# Shaping a minibinder for a polyketide cyclase/dehydrase

The target is a polyketide cyclase/dehydrase from Actinomycetes, or possibly one domain of it.

Target sequence: MARMITEVSGVVTAPPDRVRDALVASLLPGGPHPEGTFVVEDTPGHRSTVELAADHLAIQGGWWYRGEWTVSTHPDGTLVEHRVRNVANRARWGVGLANGFFVGFAARTRESFAGTLADVAHELGATSQLT

Starting binder sequence: SMSRAERRRRRRRKLRAFARRFRARLPDGDDDETAEILYAILLEFQVYLGFPDEDLEAAVRALRSD

In silico complex, binder last:
């Protein structure tokens, strides 16, 4: 079972379908994207495997990173949850070792997530707040 | 308060220490394979978590130094 490294969440003051679409547009190159599993080339020479559904997005690198985003209803709009998992097949311990040396893996994930939600909120004329 | 230059030097020292420990924990392998694995791990940190390019370059350089 892939180990969860960190989890963060936030609320965007907009409807879930709008937030989901804006989130996908913010995180993936190109578009629109069909539901299912596909590959994107987010920079020349770098590919990610994407799993896209109505309320869930996963982006997985070729080695250890798997980022998951879940969208659901919240009283103030939409709850977005983000989880990062270690899916490495080899030297899996190296990700944990790196985390021990780089104080703020959770903080960096939280910062990146906050920026993504802020971009989504800006696109929708809404606000965002981490929880 | 620590200056920008001091923070950068501290970070680079941590990267070098990490690279040394990473190398020491792999089984008998060649340095090229070790560098490839280290690079792959750190590249995904850079791509998905926004780590600076200089940190990745410094870590790879430290591992491959003779």
């Amino acid at each position: 079972m892939a180990r969860m490294i960190t989890e963060v969440s936030g609320v965007v003051t907009a409807p879930p379908d709008r937030v989901r679409d804006a989130l996908v547009a913010s995180l993936l190159p190109g578009g629109p994207h069909p539901e299912g599993t596909f590959v994107v080339e987010d920079t020349p020479g770098h590919r990610s495997t994407v799993e896209l559904a109505a309320d869930h997005l996963a982006i997985q690198g070729g080695w250890w990173y798997r980022g998951e985003w879940t969208v659901s209803t919240h009283p103030d709009g939409t709850l977005v949850e983000h989880r990062v998992r270690n899916v490495a097949n080899r030297a899996r311990w190296g990700v944990g070792l790196a985390n021990g040396f780089f104080v703020g893996f959770a903080a960096r994930t939280r910062e990146s997530f906050a920026g993504t939600l802020a971009d989504v909120a800006h696109e929708l004329g809404a606000t965002s707040q981490l929880t | 308060s620590m200056s920008r230059a001091e923070r950068r030097r501290r970070r680079r020292r941590k990267l070098r220490a990490f690279a040394r420990r990473f190398r020491a924990r792999l089984p008998d392998g060649d340095d090229d394979e070790t560098a490839e694995i280290l690079y792959a791990i750190l590249l995904e940190f850079q791509v998905y978590l926004g780590f600076p390019d200089e940190d990745l370059e410094a870590a790879v350089r430290a591992l491959r130094s003779d």

All structures and effects on binding described here are computed predictions, not laboratory measurements.

## The two contacting helices

The first candidate carries F18W in the binder's first helix, and its predicted interaction with the target suffers. Phe18 lies against the target's Leu97, Ala98, Phe101 and Phe102. Trp18 adds a hydrogen bond to the Leu97 backbone but leaves Phe102, and neighboring contacts shift, suggesting that the larger ring fits awkwardly. The starting design remains the running best.

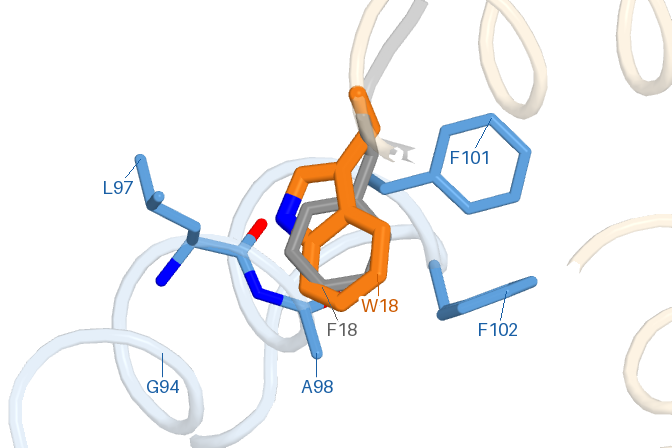
F18W beside the target's Leu97, Phe101 and Phe102, with the old side chain gray, the new one orange and target residues blue. These views use one predicted model apiece and draw its polar contacts as dashes; the text follows the consensus of the predictions, so the two can differ.

The next candidate pairs I41L in the second helix with F51Y in the following loop. According to the structural model, the pair decreases binding. Leu41 keeps the same target partners, Trp63, Trp64, Gly94 and Val95, while Tyr51 adds a hydrogen bond to the target's Val103 backbone. Binder Phe22 loses touch with Gly94, but the contacts offer no clear explanation.

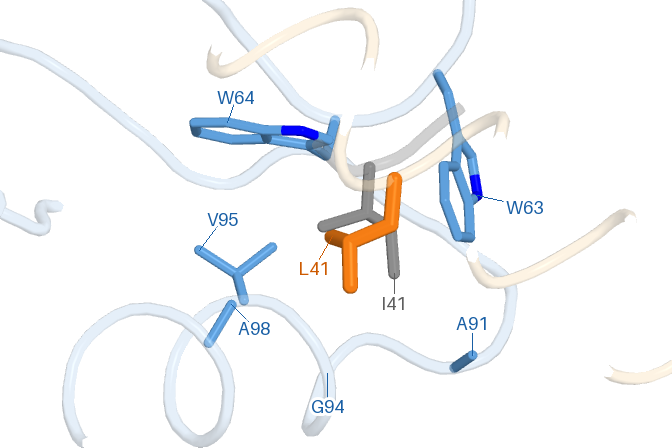
I41L among the target's Trp63, Trp64, Gly94 and Val95.

From what the model says, A40K with E44H, both in the second helix, likely diminishes binding greatly. Ala40 rests on the target's Trp63, and Glu44 hydrogen-bonds to the target backbone from Gly62 through Tyr65. The variant cannot be placed reliably. Histidine probably cannot replace a carboxylate that accepts several hydrogen bonds, although Lys40 may share the blame.

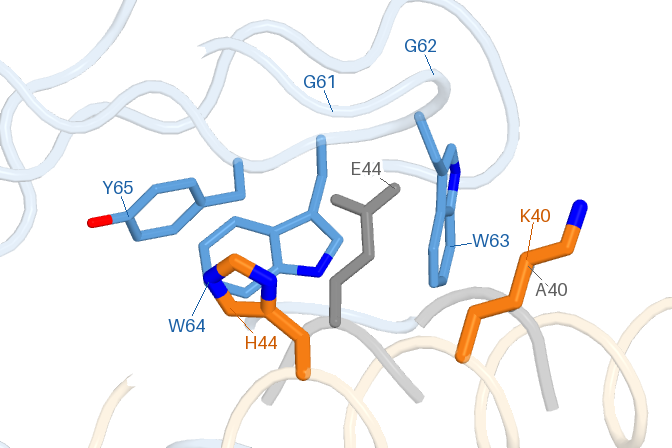
E44H and A40K beside the target's Gly61 through Tyr65.

L26R, in the loop between these helices, seems to do nothing to predicted binding. Arg26 touches the target's Trp93 as Leu26 does, perhaps because its hydrocarbon stem can stand in for leucine.

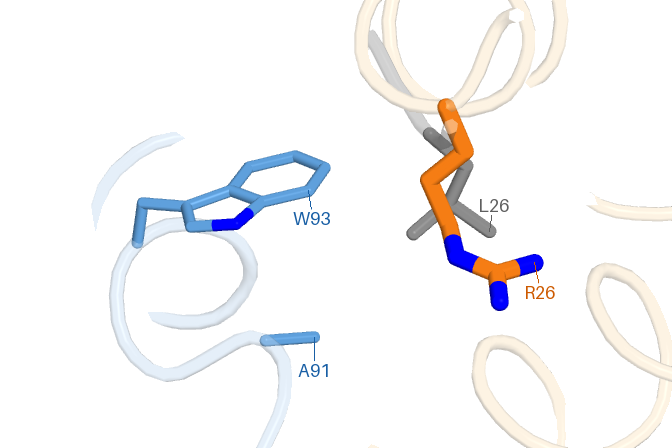
L26R near the target's Ala91 and Trp93.

With F18Y, R21Y and F22I in the first helix, the modelled interaction is essentially unaffected. Tyr18 keeps the partners of Phe18 and hydrogen-bonds to the target's Gly94 backbone. However, Tyr21 gives up the target's Leu97 and Phe101, and Ile22 retains only the target's Trp93. Gains and losses may cancel, and the running best is unchanged.

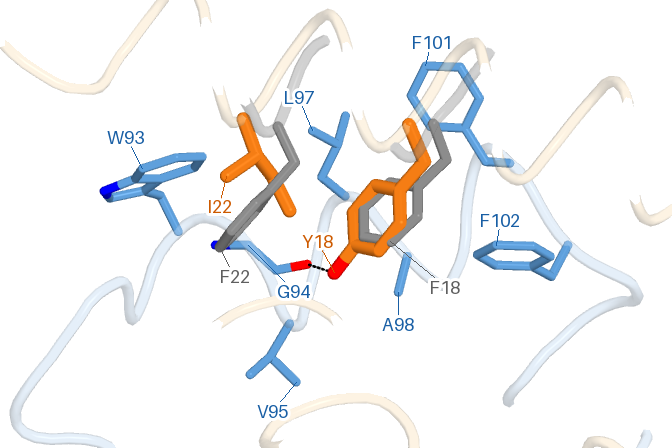
F18Y and F22I facing the target's Trp93, Gly94, Leu97 and Phe101.

## The central hydrophobic patch and its rim

According to the structural model, F45L in the second helix sharply decreases binding. Phe45 nestles among the target's Trp64, Val95, Ala98 and Phe105, whereas the leucine variant has no dependable bound structure. This lone mutation suggests that the pocket needs the size or flat face of a ring as well as hydrophobicity.

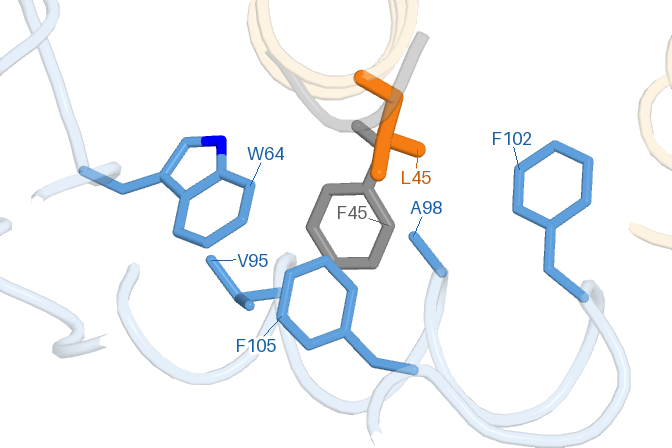
F45L among the target's Trp64, Val95, Ala98 and Phe105.

Another candidate combines R11G, F18H and F22Y, which the model says likely diminishes binding severely. Arg11 has no steady target partner, while Phe18 and Phe22 cover the target's helical surface from Trp93 to Phe102. The new contacts are uncertain. More polar rings may suit that surface poorly, and glycine may loosen the binder's first helix.

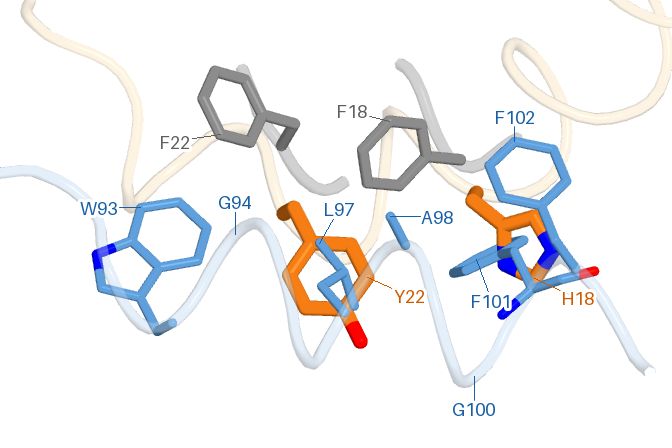
F22Y and F18H, overlaid on the earlier design's pose, near the target's Trp93, Leu97 and Phe101.

I41A with V47L seems to hurt predicted binding badly. Ile41 fits against the target's Trp63, Trp64, Gly94 and Val95, and Val47 meets its His46. No trustworthy complex emerges for the variant. Alanine plausibly leaves a cavity, but its effect cannot be separated from that of Leu47.

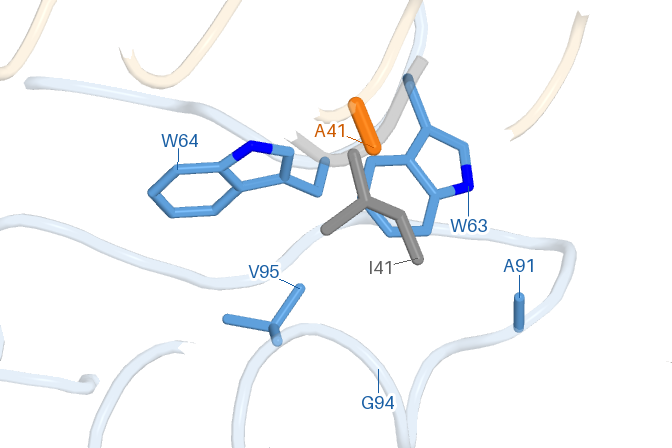
I41A beside the target's Trp63, Trp64 and Val95.

With R25L, I41Y and V47T, the computed interaction suffers. These replace binder residues that touch the target's Trp93, its Trp63 and Trp64 pair, and its His46, respectively. The variant's placement is unresolved, so crowding by the bulky Tyr41 is only one possible cause.

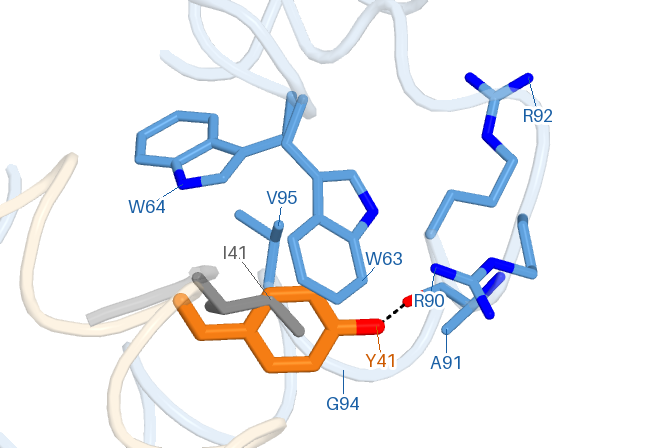
I41Y near the target's Trp63, Trp64, Arg90 and Val95.

According to the structural model, R21T with Y48F leaves binding about the same. Thr21 keeps the target's Leu97 but loses Phe101. In the second helix, Phe48 lacks the hydroxyl that bonds to the target's Ser48, yet it retains His46, Gly61 and Tyr65 and adds Ile59. The ring appears to matter more than the hydroxyl. Neither mutation is kept.

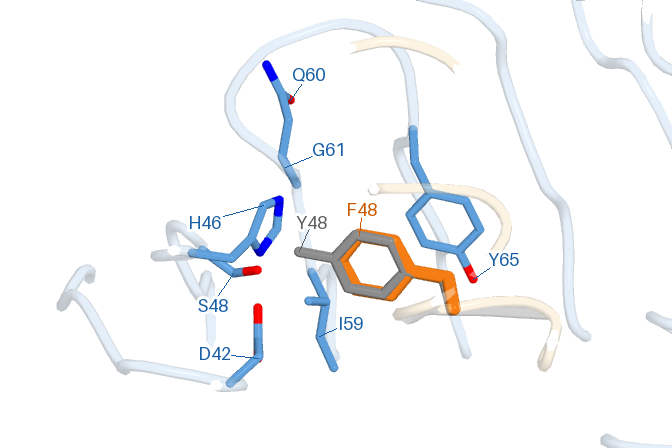
Y48F among the target's His46, Ser48, Ile59 and Tyr65.

From what the model says, A17V, F18Q and A40L together likely weaken binding a great deal. Ala17 and Ala40 lie against the target's Phe101 and Trp63, respectively, and the variant finds no convincing position. Polar Gln18 may be a poor substitute for an aromatic ring, or the larger residues at 17 and 40 may crowd their partners.

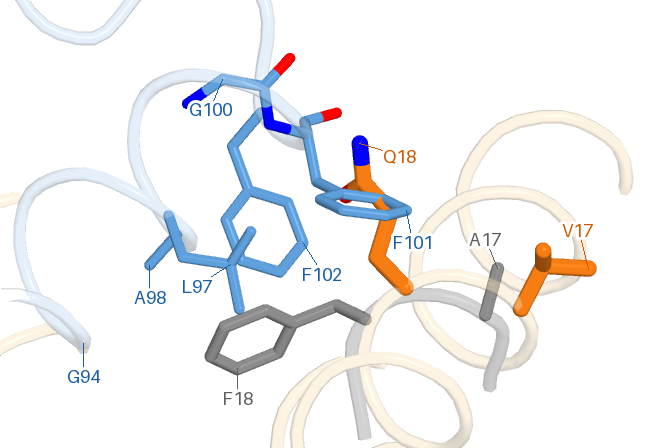
F18Q and A17V, overlaid on the earlier design's pose, by the target's Leu97, Phe101 and Phe102.

## Around the target's Phe102 and tryptophan loop

The L15V change in the first helix seems to help predicted binding. Both leucine and valine touch the target's Phe102, so the contacts do not explain the gain, though the shorter side chain may fit more comfortably. This candidate becomes the running best.

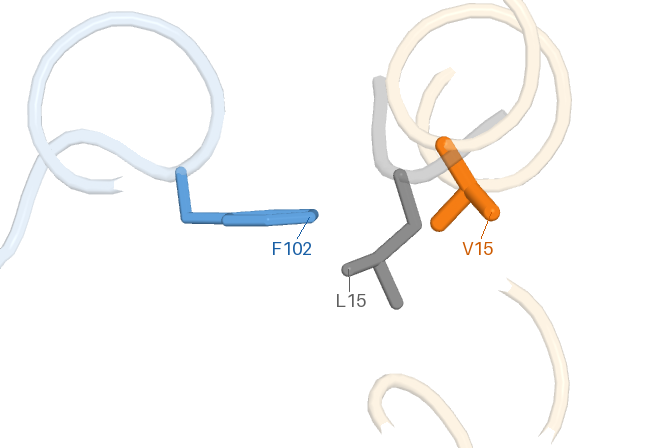
L15V next to the target's Phe102.

When F18W and I41H are added to it, the predicted interaction suffers heavily. Phe18 and Ile41 both occupy largely nonpolar sites, and the variant yields no reliable contacts to compare. Histidine may be too polar beside the target's Trp64 and Val95, but Trp18 could also contribute.

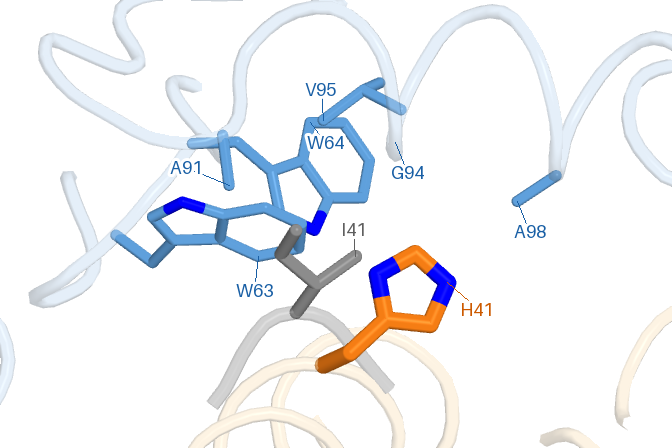
I41H among the target's Trp63, Trp64, Gly94 and Val95.

According to the structural model, E44K with the loop mutation P52A greatly decreases binding. Pro52 only grazes the target's Arg108, whereas Glu44 holds the backbone of the target's tryptophan loop. The variant's bound arrangement is uncertain, but lysine cannot accept hydrogen bonds from backbone amides, making it the likelier cause.

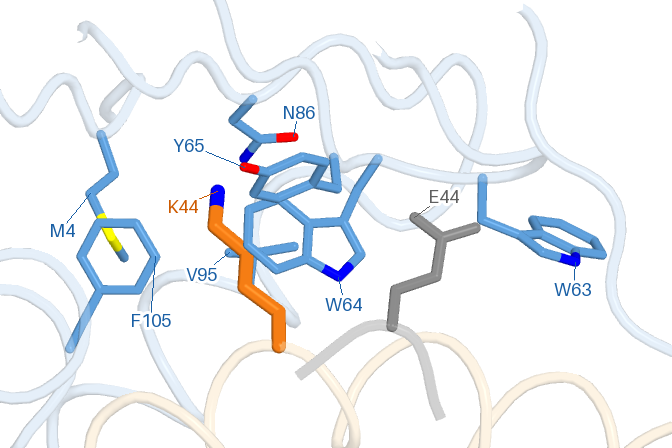
E44K, overlaid on the earlier design's pose, near the target's Trp63, Trp64 and Tyr65.

## The flanks near the target's Arg90 and Arg108

From what the model says, the loop mutations G29E and F51L likely enhance binding. Gly29 has no steady partner, but Glu29 forms a salt bridge with the target's Arg90, which binder Glu33 gives up. Leu51 keeps the contact of Phe51 with the target's Phe102, and binder Asp55 joins it there. Either mutation could be responsible, and both enter the running best.

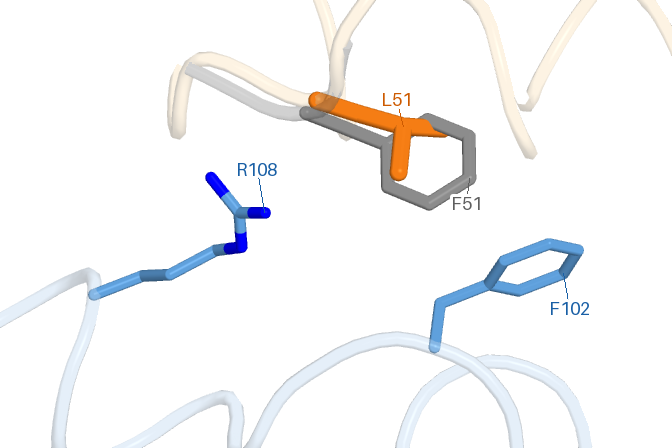
F51L beside the target's Phe102 and Arg108.

L49G, at the end of the second helix, seems to make little difference to predicted binding. Leu49 leans on the target's Trp64, Tyr65 and Phe105, while Gly49 merely brushes Phe105 and Arg108. A new contact between binder Leu42 and the target's Phe102 may compensate. The running best keeps Leu49.

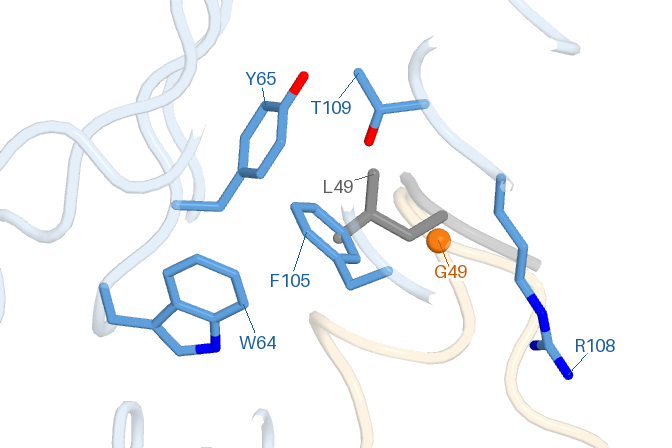
L49G near the target's Trp64, Tyr65, Phe105 and Arg108.

With F18W and the second-helix mutations E36R and L38A, the predicted interaction benefits. Trp18 keeps the target's Leu97, Phe101 and Phe102 but loses Ala98. Neither Glu36 nor Leu38 has a steady target contact. Ala38 gains none, and Arg36 sits near the like charge of the target's Arg90, normally a liability.

Elsewhere, binder Glu33 regains its bridge to Arg90, and binder Val15 and Leu42 meet Phe102. Since F18W alone lowers predicted binding in the starting design, context appears to matter. Smaller residues at 15 and 38 might make room for tryptophan, but no candidate isolates this. All three mutations are kept.

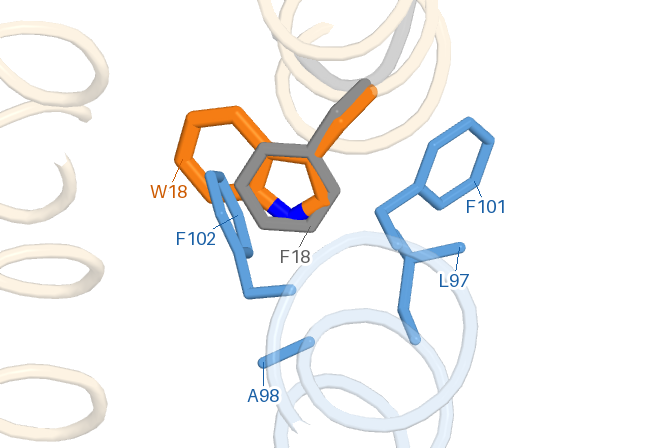
F18W against the target's Leu97, Ala98, Phe101 and Phe102.

## The whole interface

The best design overall carries L15V, F18W, G29E, E36R, L38A and F51L, and is predicted to bind far better than the start, with a confidently modelled interface.

Final binder sequence: SMSRAERRRRRRRKVRAWARRFRARLPDEDDDETARIAYAILLEFQVYLGLPDEDLEAAVRALRSD

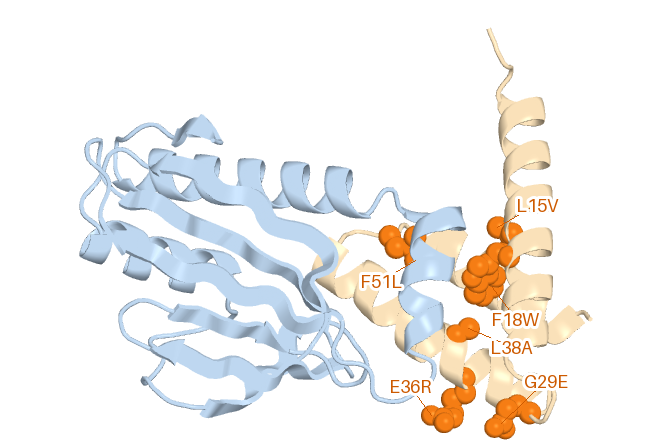
The final complex, with the target pale blue, the binder pale orange and side chains that differ from the start as orange spheres.

The predictions favor a binder whose second helix presents Glu44 to the target backbone from Gly62 to Tyr65, Phe45 to the pocket by Trp64 and Phe105, and Ile41 to Trp63 and Trp64. They also favor a largely nonpolar aromatic ring at binder position 18, with tryptophan useful only in some surroundings. A ring at 48 appears to serve with or without its hydroxyl.

At the edges, the predictions favor valine at 15 beside the target's Phe102 and, as a pair, Glu29 near the target's Arg90 with Leu51. Binder positions 21, 26 and 49 tolerate the changes tried. The predictions argue against leucine at 45 and, less certainly because other mutations accompany them, against replacing Glu44 or Ile41 or placing histidine or glutamine at 18.